# Mutating an antibody Fv against a Rhodoblastus protein

The target was a polyhydroxyalkanoic acid system family protein from Rhodoblastus.

Target sequence: MGQIVSVDVKHSLGAEEAKRRVQAGIEAMKEKYGEQLSVLQVDWSDMHADVVVGAMGHSLKGAFDFLPDCVRVSLELPWILAMIADKAKSLIAHKTENMLLLPPPPKA

Starting Fv, numbered sequentially along each chain: VH: QVQLVQSGAEVKKPGSSVKVSCKASGYTEFVIDAHWVRQAPGQGLEWIGYINLIEGETEYNQKFKDKATITADESTNTAYMELSSLRSEDTAVYYCARQALLLFYWGQGTLVTVSS VL: DIQMTQSPSTLSASVGDRVTITCSASSSVNSVHWYQQKPGKAPKLLIYTTSTRQSGVPARFSGSGSGTEFTLTISSLQPDDFATYYCHQFNSPSWTFGQGTKVEVK

Co-folded model of the target and the binder:
């Protein structure tokens, strides 16, 4: 049995720009492998992404939903990892916020 | 891979204070908390408290609430613990430990000796 | 706070012995970590989330348990395994360690 951790990261970018920044951030993270987390798979659809992350020998399911005024990020934690739910929530919120703050090269 | 290096051993007199540092390097982007743990000579591990490196919040073991102050400097990746009003029973090795979700990285320890 | 009680406190064993260390929690926890500590060294993570070996930890180390009872097993003790072992809970706001189990030469 698992637990879903979910957070809404607010922005004023609009859904398309938020998606673009998160895509860039995820691509940057794919080059980084560590003991804590790595991105194993991302399946993109319109304003949604399904993610599989590797964490300490576990394969965890996550998702992004790109809304006009926020990015909704979720991660399913198996019961054996439930004790870190609050920390995982803080981490995914923090990382997503940073992705939204790192704009791609200038538009103009 | 996260590496933690603590400041060197200290010899202190009763009634004084000491500030121990713990600098992190390597892949620190997933490190969330900095914890402090002490081990008196011949004794087990005793949790002192922690600081949340993202939000700056602290929590302490009730035993150490009036003894220890935990801080962090994000610009230098360094956590600190200050112990006040030192007594001989505060003689111990003090470890920092950084939490990256389920993995904990430990510093080498700092011996604090309190003697007259 | 959740108390962690290890048994035994000291264990005398010979190379090749099967060693079992238990850790009892005062209330249910999701999982525990196990550490090995040698004199003058920081604790070394052996087993995380009850049963998963840390990278580089020999297969002779295993962990099991749930709820309030957890076990670390060394299937065939080696000279390098004489050390003190700690269980660690981190379910509550505070961390709690077991008091330690010293495994020493018989």
């Amino acid at each position: 049995m698992g637990q879903i951790v979910s957070v809404d990261v607010k922005h004023s970018l609009g859904a398309e720009e938020a998606k673009r920044r998160v895509q860039a951030g995820i691509e940057a993270m794919k080059e980084k492998y560590g003991e804590q987390l790595s991105v194993l798979q991302v399946d993109w659809s319109d304003m949604h992404a399904d993610v599989v992350v590797g964490a300490m020998g576990h394969s965890l399911k996550g998702a992004f939903d790109f809304l006009p005024d926020c990015v909704r990020v979720s991660l399913e934690l198996p019961w054996i990892l439930a004790m870190i739910a609050d920390k995982a929530k803080s981490l995914i919120a923090h990382k997503t916020e940073n992705m939204l703050l790192l704009p791609p090269p200038p538009k103009a | 891979q996260v590496q933690l290096v603590q400041s060197g051993a200290e010899v202190k007199k009763p009634g004084s204070s000491v500030k121990v540092s713990c600098k992190a390097s390597g892949y620190t982007e997933f490190v969330i908390d900095a914890h402090w743990v002490r081990q008196a000579p011949g004794q087990g591990l005793e949790w002192i408290g922690y600081i949340n490196l993202i939000e700056g919040e602290t929590e302490y073991n009730q035993k150490f609430k009036d003894k220890a102050t935990i801080t962090a400097d994000e610009s230098t990746n360094t956590a600190y613990m200050e112990l006040s009003s030192l007594r001989s029973e505060d003689t111990a090795v003090y470890y920092c430990a950084r939490q990256a979700l389920l993995l904990f990285y430990w510093g080498q320890g700092t011996l604090v000796t309190v003697s007259s | 706070d959740i108390q962690m009680t290890q048994s035994p406190s000291t264990l005398s064993a010979s190379v090749g012995d099967r060693v079992t260390i238990t850790c009892s929690a005062s209330s249910s926890v999701n999982s525990v970590h196990w550490y090995q500590q040698k004199p003058g060294k920081a604790p070394k993570l052996l087993i995380y989330t009850t049963s998963t070996r840390q990278s580089g930890v020999p297969a002779r180390f295993s962990g099991s348990g749930s709820g309030t009872e957890f076990t670390l097993t060394i299937s065939s003790l080696q000279p390098d395994d004489f050390a003190t072992y700690y269980c660690h809970q981190f379910n509550s706001p505070s961390w709690t360690f077991g008091q330690g189990t010293k495994v020493e030469v018989k």

All structures and outcomes here were computed, and none was tested by experiment.

## VH E29->T / VH F30->I / VL Y48->D

In CDR-H1, VH E29 formed a salt bridge with target K32, and VH F30 lay against target M29, Q36, L37, L91 and K95. Framework VL Y48 touched target M56. According to the prediction, these mutations made the binder worse at holding the target. No reliable pose emerged, though losing two aromatic rings and the salt bridge may have mattered.

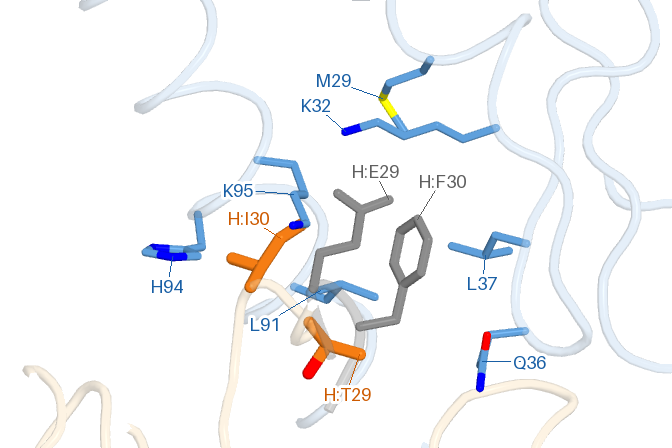
VH F30->I / VH E29->T laid onto the parent's pose near target M29, K32 and K95, with old side chains gray, new ones orange and target residues blue. Only one of the repeated predictions is pictured each time, with dashes for its possible hydrogen bonds; the text goes by what most predictions agree on, which may be fewer bonds.

## VH L101->M / VH Y105->D

In CDR-H3, VH L101 sat among target L37, M56, I84, A88 and L91, while VH Y105 hydrogen-bonded to target E35 and Q36. As modeled, the pair appeared to impair binding. The pose was uncertain, but aspartate near target E35 could have been repelled.

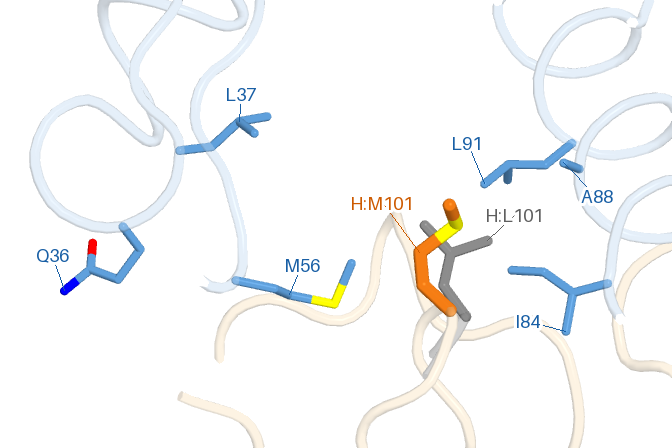
VH L101->M beside target L37, M56, I84 and L91.

## VH F30->Y / VL S31->Y / VL N91->I

VH F30 occupied the patch around target L37 and L91, while VL S31 and VL N91 both grazed target M83. The prediction flagged this variant as probably looser than the parent, still the starting design. Without a dependable pose, the cause remained unclear.

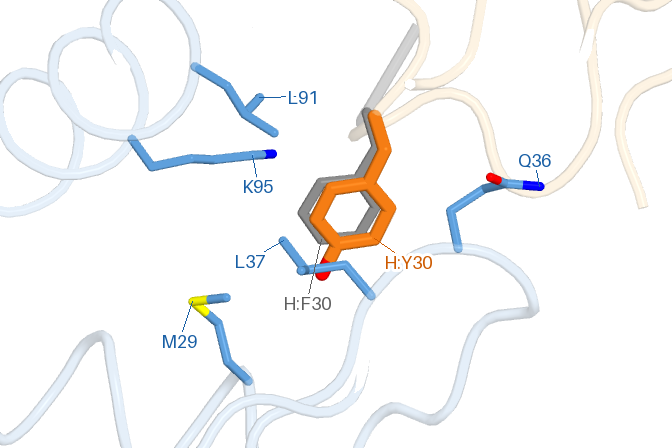
VH F30->Y beside target M29, L37 and L91.

## VH V31->D / VH I54->T

VH V31 in CDR-H1 had no stable contact, and VH I54 in CDR-H2 rested on target S90 and H94. Under this variant, interaction was predicted to be favored, and it became the parent.

VH D31 brushed target L91, and VH T54 kept target H94. The pose shifted: VH Y27 and VH E29 engaged target Y33, while VH F30 left target M29, L37 and L91 for A55. A smaller, polar threonine may have suited the serine and histidine surface, though neither mutation was tested alone.

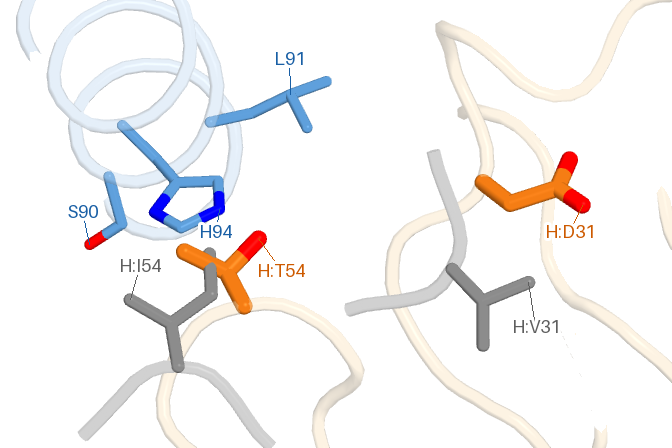
VH I54->T / VH V31->D beside target S90, L91 and H94.

## VH N52->D / VL N30->K / VL F90->W

VH N52 made no lasting contact. VL N30 in CDR-L1 grazed target M83, against which VL F90 in CDR-L3 lay. In the model, the combination appeared to enhance binding greatly, and all three mutations were carried forward.

VL K30 now leaned on target M83 and VL W90 reached target I84, while VH D52 remained unengaged. Elsewhere, VH T54 and framework VH E74 gained hydrogen bonds to target H94 and N98, respectively. The larger ring and lysine's long hydrocarbon stem plausibly covered the hydrophobic helix face better.

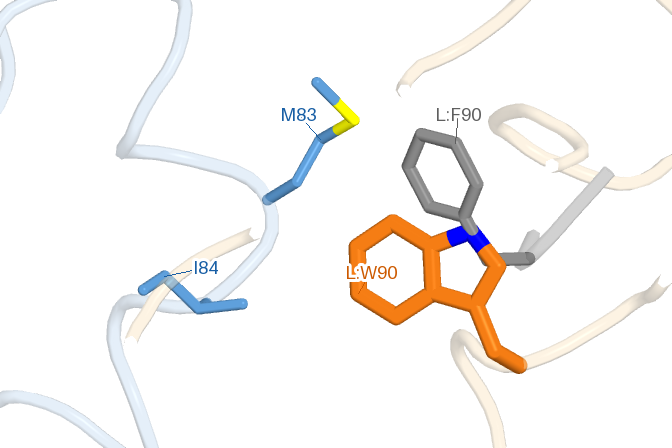
VL F90->W beside target M83 and I84.

## VH L101->F / VL N91->I

VH L101 touched target M56 and I84, whereas VL N91 had no regular partner. By the prediction, the mutations made the binder much worse at holding the target. VH F101 met target L60, I84 and L91, and VL I91 skimmed target M83. VH Y27 lost its hydrogen bond to the target S38 backbone, suggesting that added bulk disturbed the fit elsewhere.

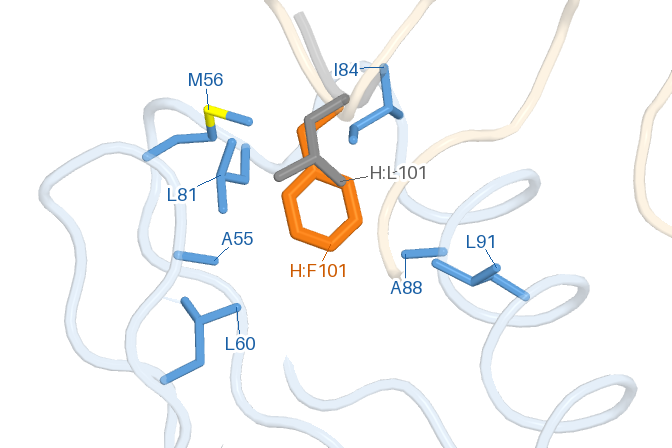
VH L101->F among target M56, L60, I84 and L91.

## VH G26->A / VL T49->L

VH G26 lightly touched target Y33, and VL T49 in CDR-L2 rested on target M83. The model flagged the variant as probably far looser than the parent. VH A26 grazed target Q36, and VL L49 moved to target I80. Hydrogen bonds from VH Y27 to the target S38 backbone and from VH E29 to target Y33 disappeared, perhaps outweighing the new packing.

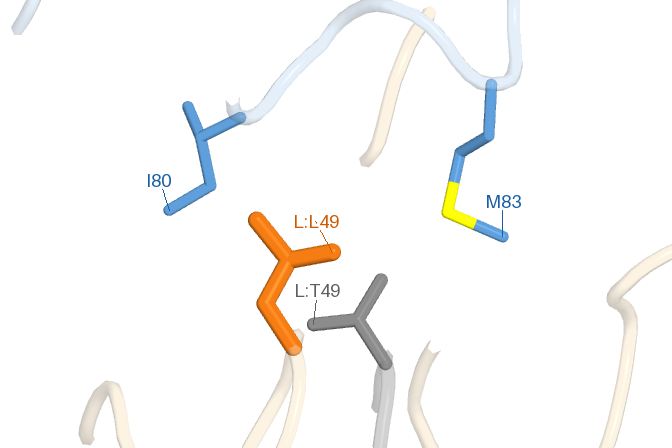
VL T49->L beside target I80 and M83.

## VH T28->Q / VH I32->L / VH L102->D

VH T28 brushed target Y33, VH I32 lay along target K87, and VH L102 nestled among target M56, I80, L81 and I84. With these mutations, interaction was expected to be strongly disfavored. In a shifted pose, VH L32 added target I84, and VH D102 hydrogen-bonded to target H58 but kept only L81 of its former partners. A charge probably suited this hydrophobic patch poorly.

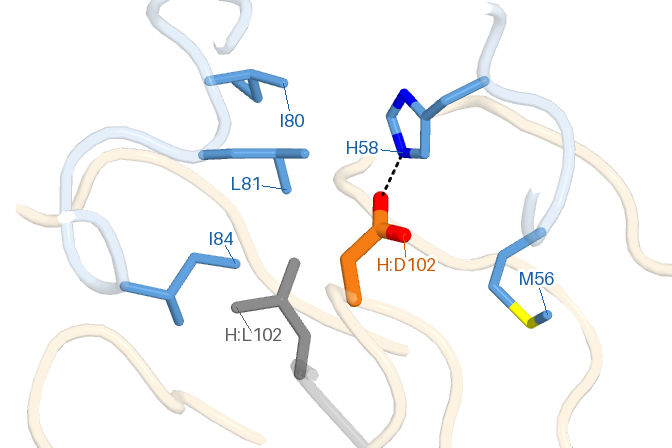
VH L102->D among target M56, H58, L81 and I84.

## VH D33->W / VH L101->F / VH L103->F

VH D33 formed a salt bridge with target K87, and both CDR-H3 leucines touched target M56. According to the prediction, the three aromatics left the binder far worse at holding the target. The pose moved, VH W33 lay against target I84 and K87 without the charge pair, and neither phenylalanine retained target M56. The rings may have been too large for the parent's arrangement.

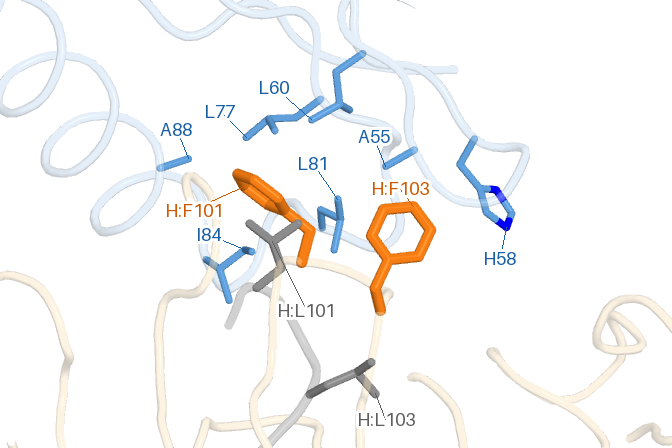
VH L101->F / VH L103->F near target H58, L81, I84 and A88.

## VH E29->I / VL W90->F

VH E29 hydrogen-bonded to target Y33 and formed a salt bridge with target K95, while VL W90 touched target I84. When modeled, this pair appeared to impair binding. VH I29 kept only packing against target M29 and Y33, VL F90 returned to target M83, and VH Y27 lost target S38. The missing polar bonds, the smaller ring or both could have been responsible.

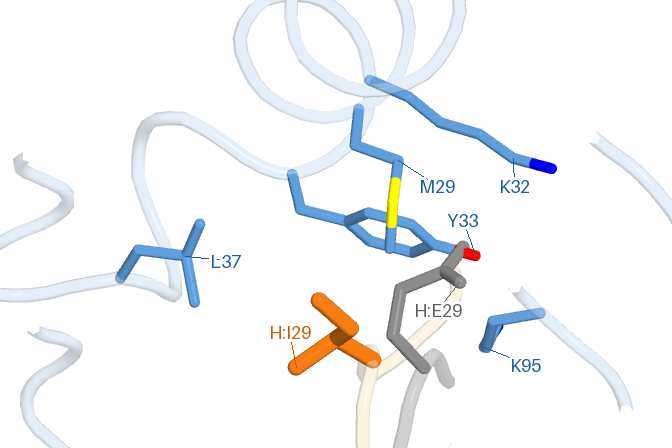
VH E29->I beside target M29, Y33 and K95.

## VH Y27->F / VH E29->D

VH Y27 hydrogen-bonded to both the backbone and side chain of target S38, and VH E29 spanned target M29, Y33 and K95. These conservative mutations were flagged in the prediction as probably binding more loosely than the parent. VH D29 preserved the salt bridge but lost target M29. VH F27 gained target A55 and M56 yet lost S38, suggesting that extra packing could not replace the tyrosine hydroxyl.

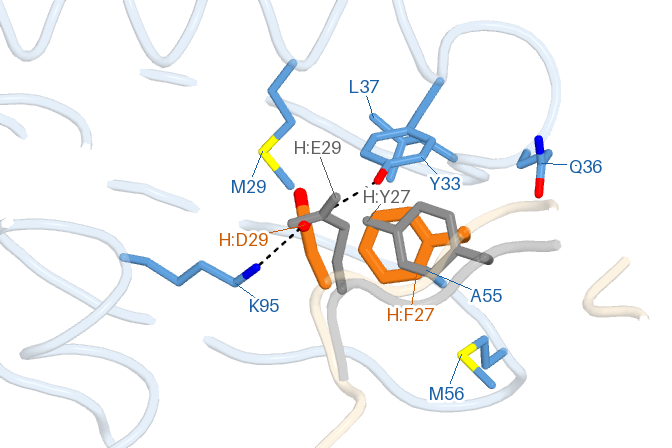
VH Y27->F / VH E29->D near target Y33, Q36, L37 and K95.

## VH F30->M / VH T54->Q / VH L101->F

VH F30 touched target S38 and A55, VH T54 target L91 and H94, and VH L101 target M56 and I84. Under this variant, the computed interaction was heavily disfavored. VH M30 made only glancing contacts, and VH Q54 lacked the backbone hydrogen bond to target H94. VH F101 gained neighbors, but its presence in three large predicted losses cast suspicion on it.

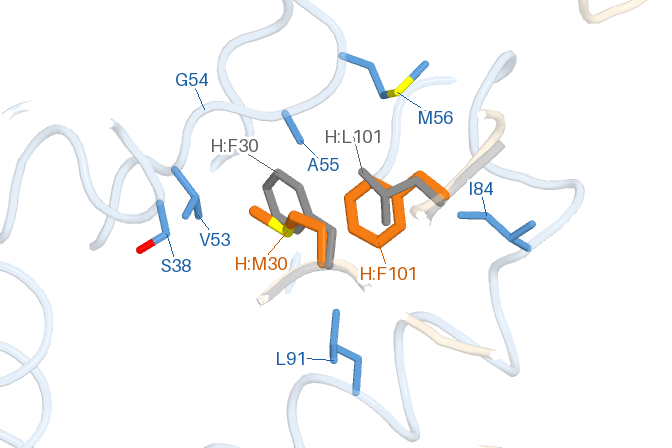
VH L101->F / VH F30->M near target S38, A55, M56 and I84.

## VH G26->A / VH D33->H / VH L101->E

VH G26 skimmed target Y33, VH D33 paired with target K87, and VH L101 lay on target M56 and I84. The mutations were predicted to make the binder much worse at holding the target. No trustworthy pose resulted. Removing an acid from beside lysine and placing another among hydrophobic residues were both plausible costs.

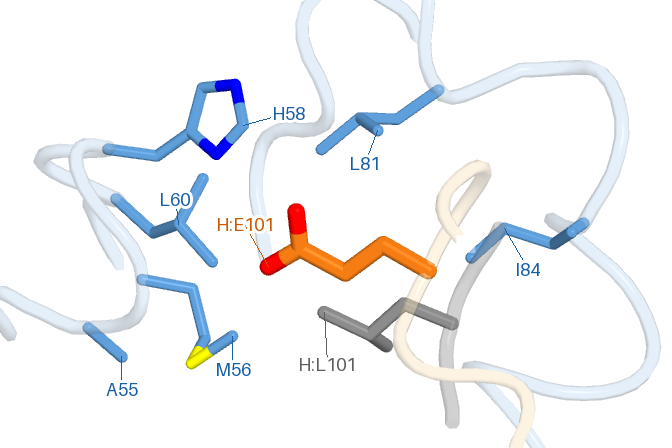
VH L101->E among target M56, L60, L81 and I84.

## VH Y27->W / VH L53->A / VH L102->A

VH Y27 bonded to target S38, VH L53 grazed target H94, and VH L102 covered target M56, I80, L81 and I84. The modeled variant appeared to impair binding severely. VH W27 lost the bonds to target S38, VH A53 had no stable partner, and VH A102 scarcely reached target L81. Alanine was probably too short to cover the patch.

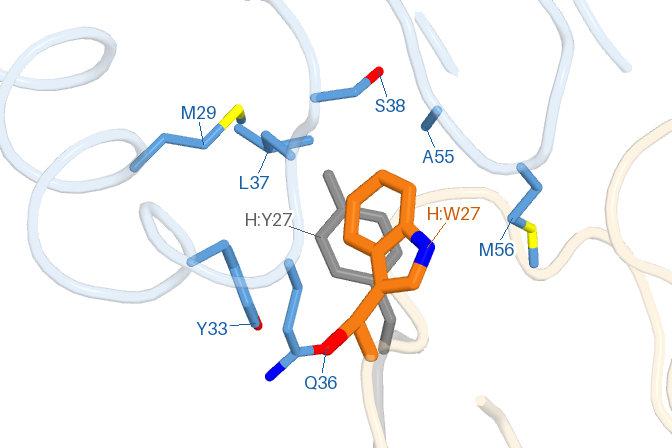
VH Y27->W beside target Y33, Q36, L37 and S38.

## VH E29->M / VH I32->Q

VH E29 made polar bonds to target Y33 and K95, and VH I32 lay against target K87. The prediction marked this pair as probably much looser than the parent. VH Q32 retained target K87, while VH M29 only packed against target M29, Y33 and L37. VH Y27 again lost target S38, hinting that the glutamate helped position CDR-H1.

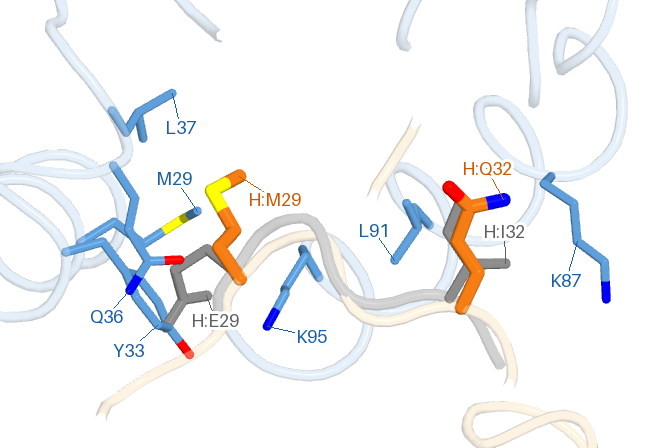
VH E29->M / VH I32->Q near target M29, Y33, K87 and K95.

## VH L101->R / VH L102->G

Both leucines contacted target M56 and I84, and VH L102 also reached target I80 and L81. With this variant, interaction was predicted to be sharply disfavored. The pose was unresolved, but a charge beside a missing side chain likely dismantled the hydrophobic contact.

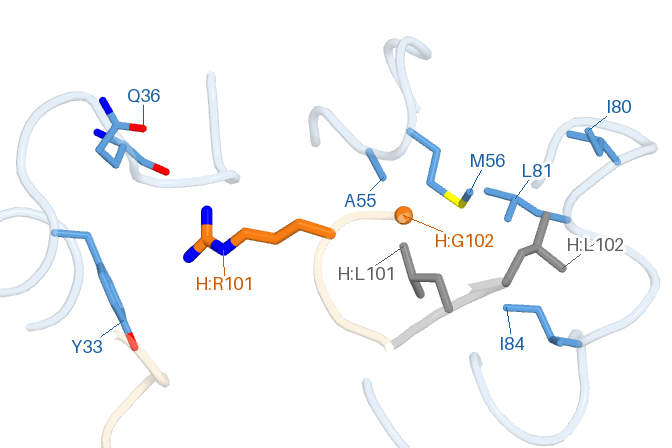
VH L101->R / VH L102->G laid onto the parent's pose near target M56, I80, L81 and I84.

## VH E55->K / VL N91->L

VH E55 in CDR-H2 brushed target S90, and VL N91 in CDR-L3 had no consistent contact. According to the prediction, these mutations made the binder better at holding the target, and both were kept.

VL L91 settled against target M83. VH K55 still only brushed target S90, although neighboring VH T54 gained a hydrogen bond to it. Leucine plausibly extended the hydrophobic contact. Isoleucine at VL 91 had appeared in two losing variants, where its shape or the accompanying mutations may have been at fault.

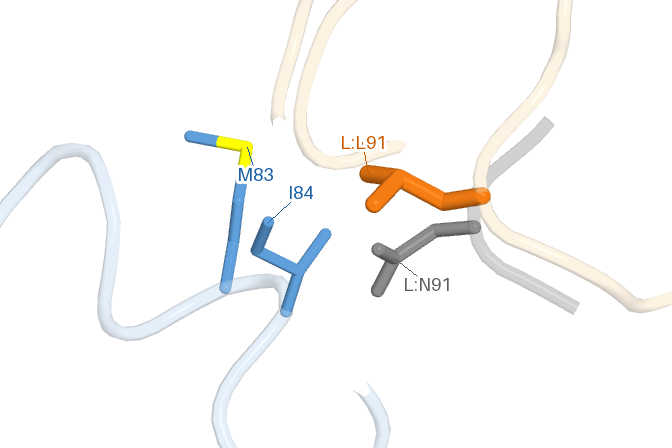
VL N91->L beside target M83 and I84.

## The final design and what the target wants

The best design, predicted to bind far better than the start, carried VH V31->D / VH N52->D / VH I54->T / VH E55->K and VL N30->K / VL F90->W / VL N91->L.

Final sequence: VH: QVQLVQSGAEVKKPGSSVKVSCKASGYTEFDIDAHWVRQAPGQGLEWIGYIDLTKGETEYNQKFKDKATITADESTNTAYMELSSLRSEDTAVYYCARQALLLFYWGQGTLVTVSS VL: DIQMTQSPSTLSASVGDRVTITCSASSSVKSVHWYQQKPGKAPKLLIYTTSTRQSGVPARFSGSGSGTEFTLTISSLQPDDFATYYCHQWLSPSWTFGQGTKVEVK

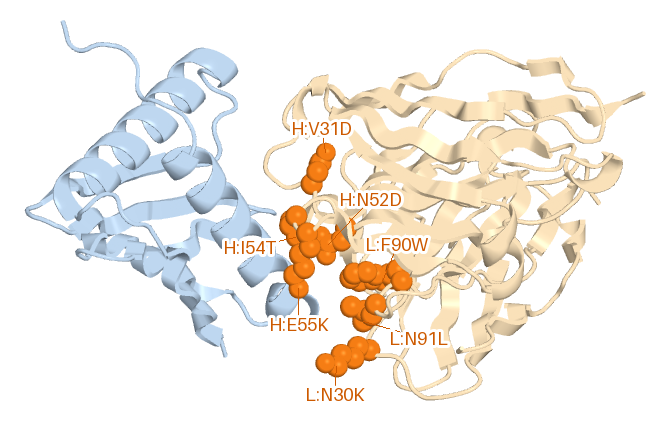
The final complex, with the target pale blue, the binder pale orange and side chains that differ from the start as orange spheres.

The predictions favored leucines at VH 101 to 103 against the hydrophobic surface formed by target M56, I80, L81 and I84. Beside them, tryptophan at VL 90 and leucine at VL 91 extended the cover over target M83.

Around that center, they favored specific polar partners: VH Y27 for target S38, VH E29 for target Y33 and K95, VH D33 for target K87, and VH T54 for target S90 and H94. VH F30 supplied a ring against target V53 and A55.

Because mutations always came in groups, each preference remained an inference. The predictions argued against charged, aromatic or tiny replacements for the CDR-H3 leucines, and against trading the hydrogen bonds and salt bridges of CDR-H1 for more packing.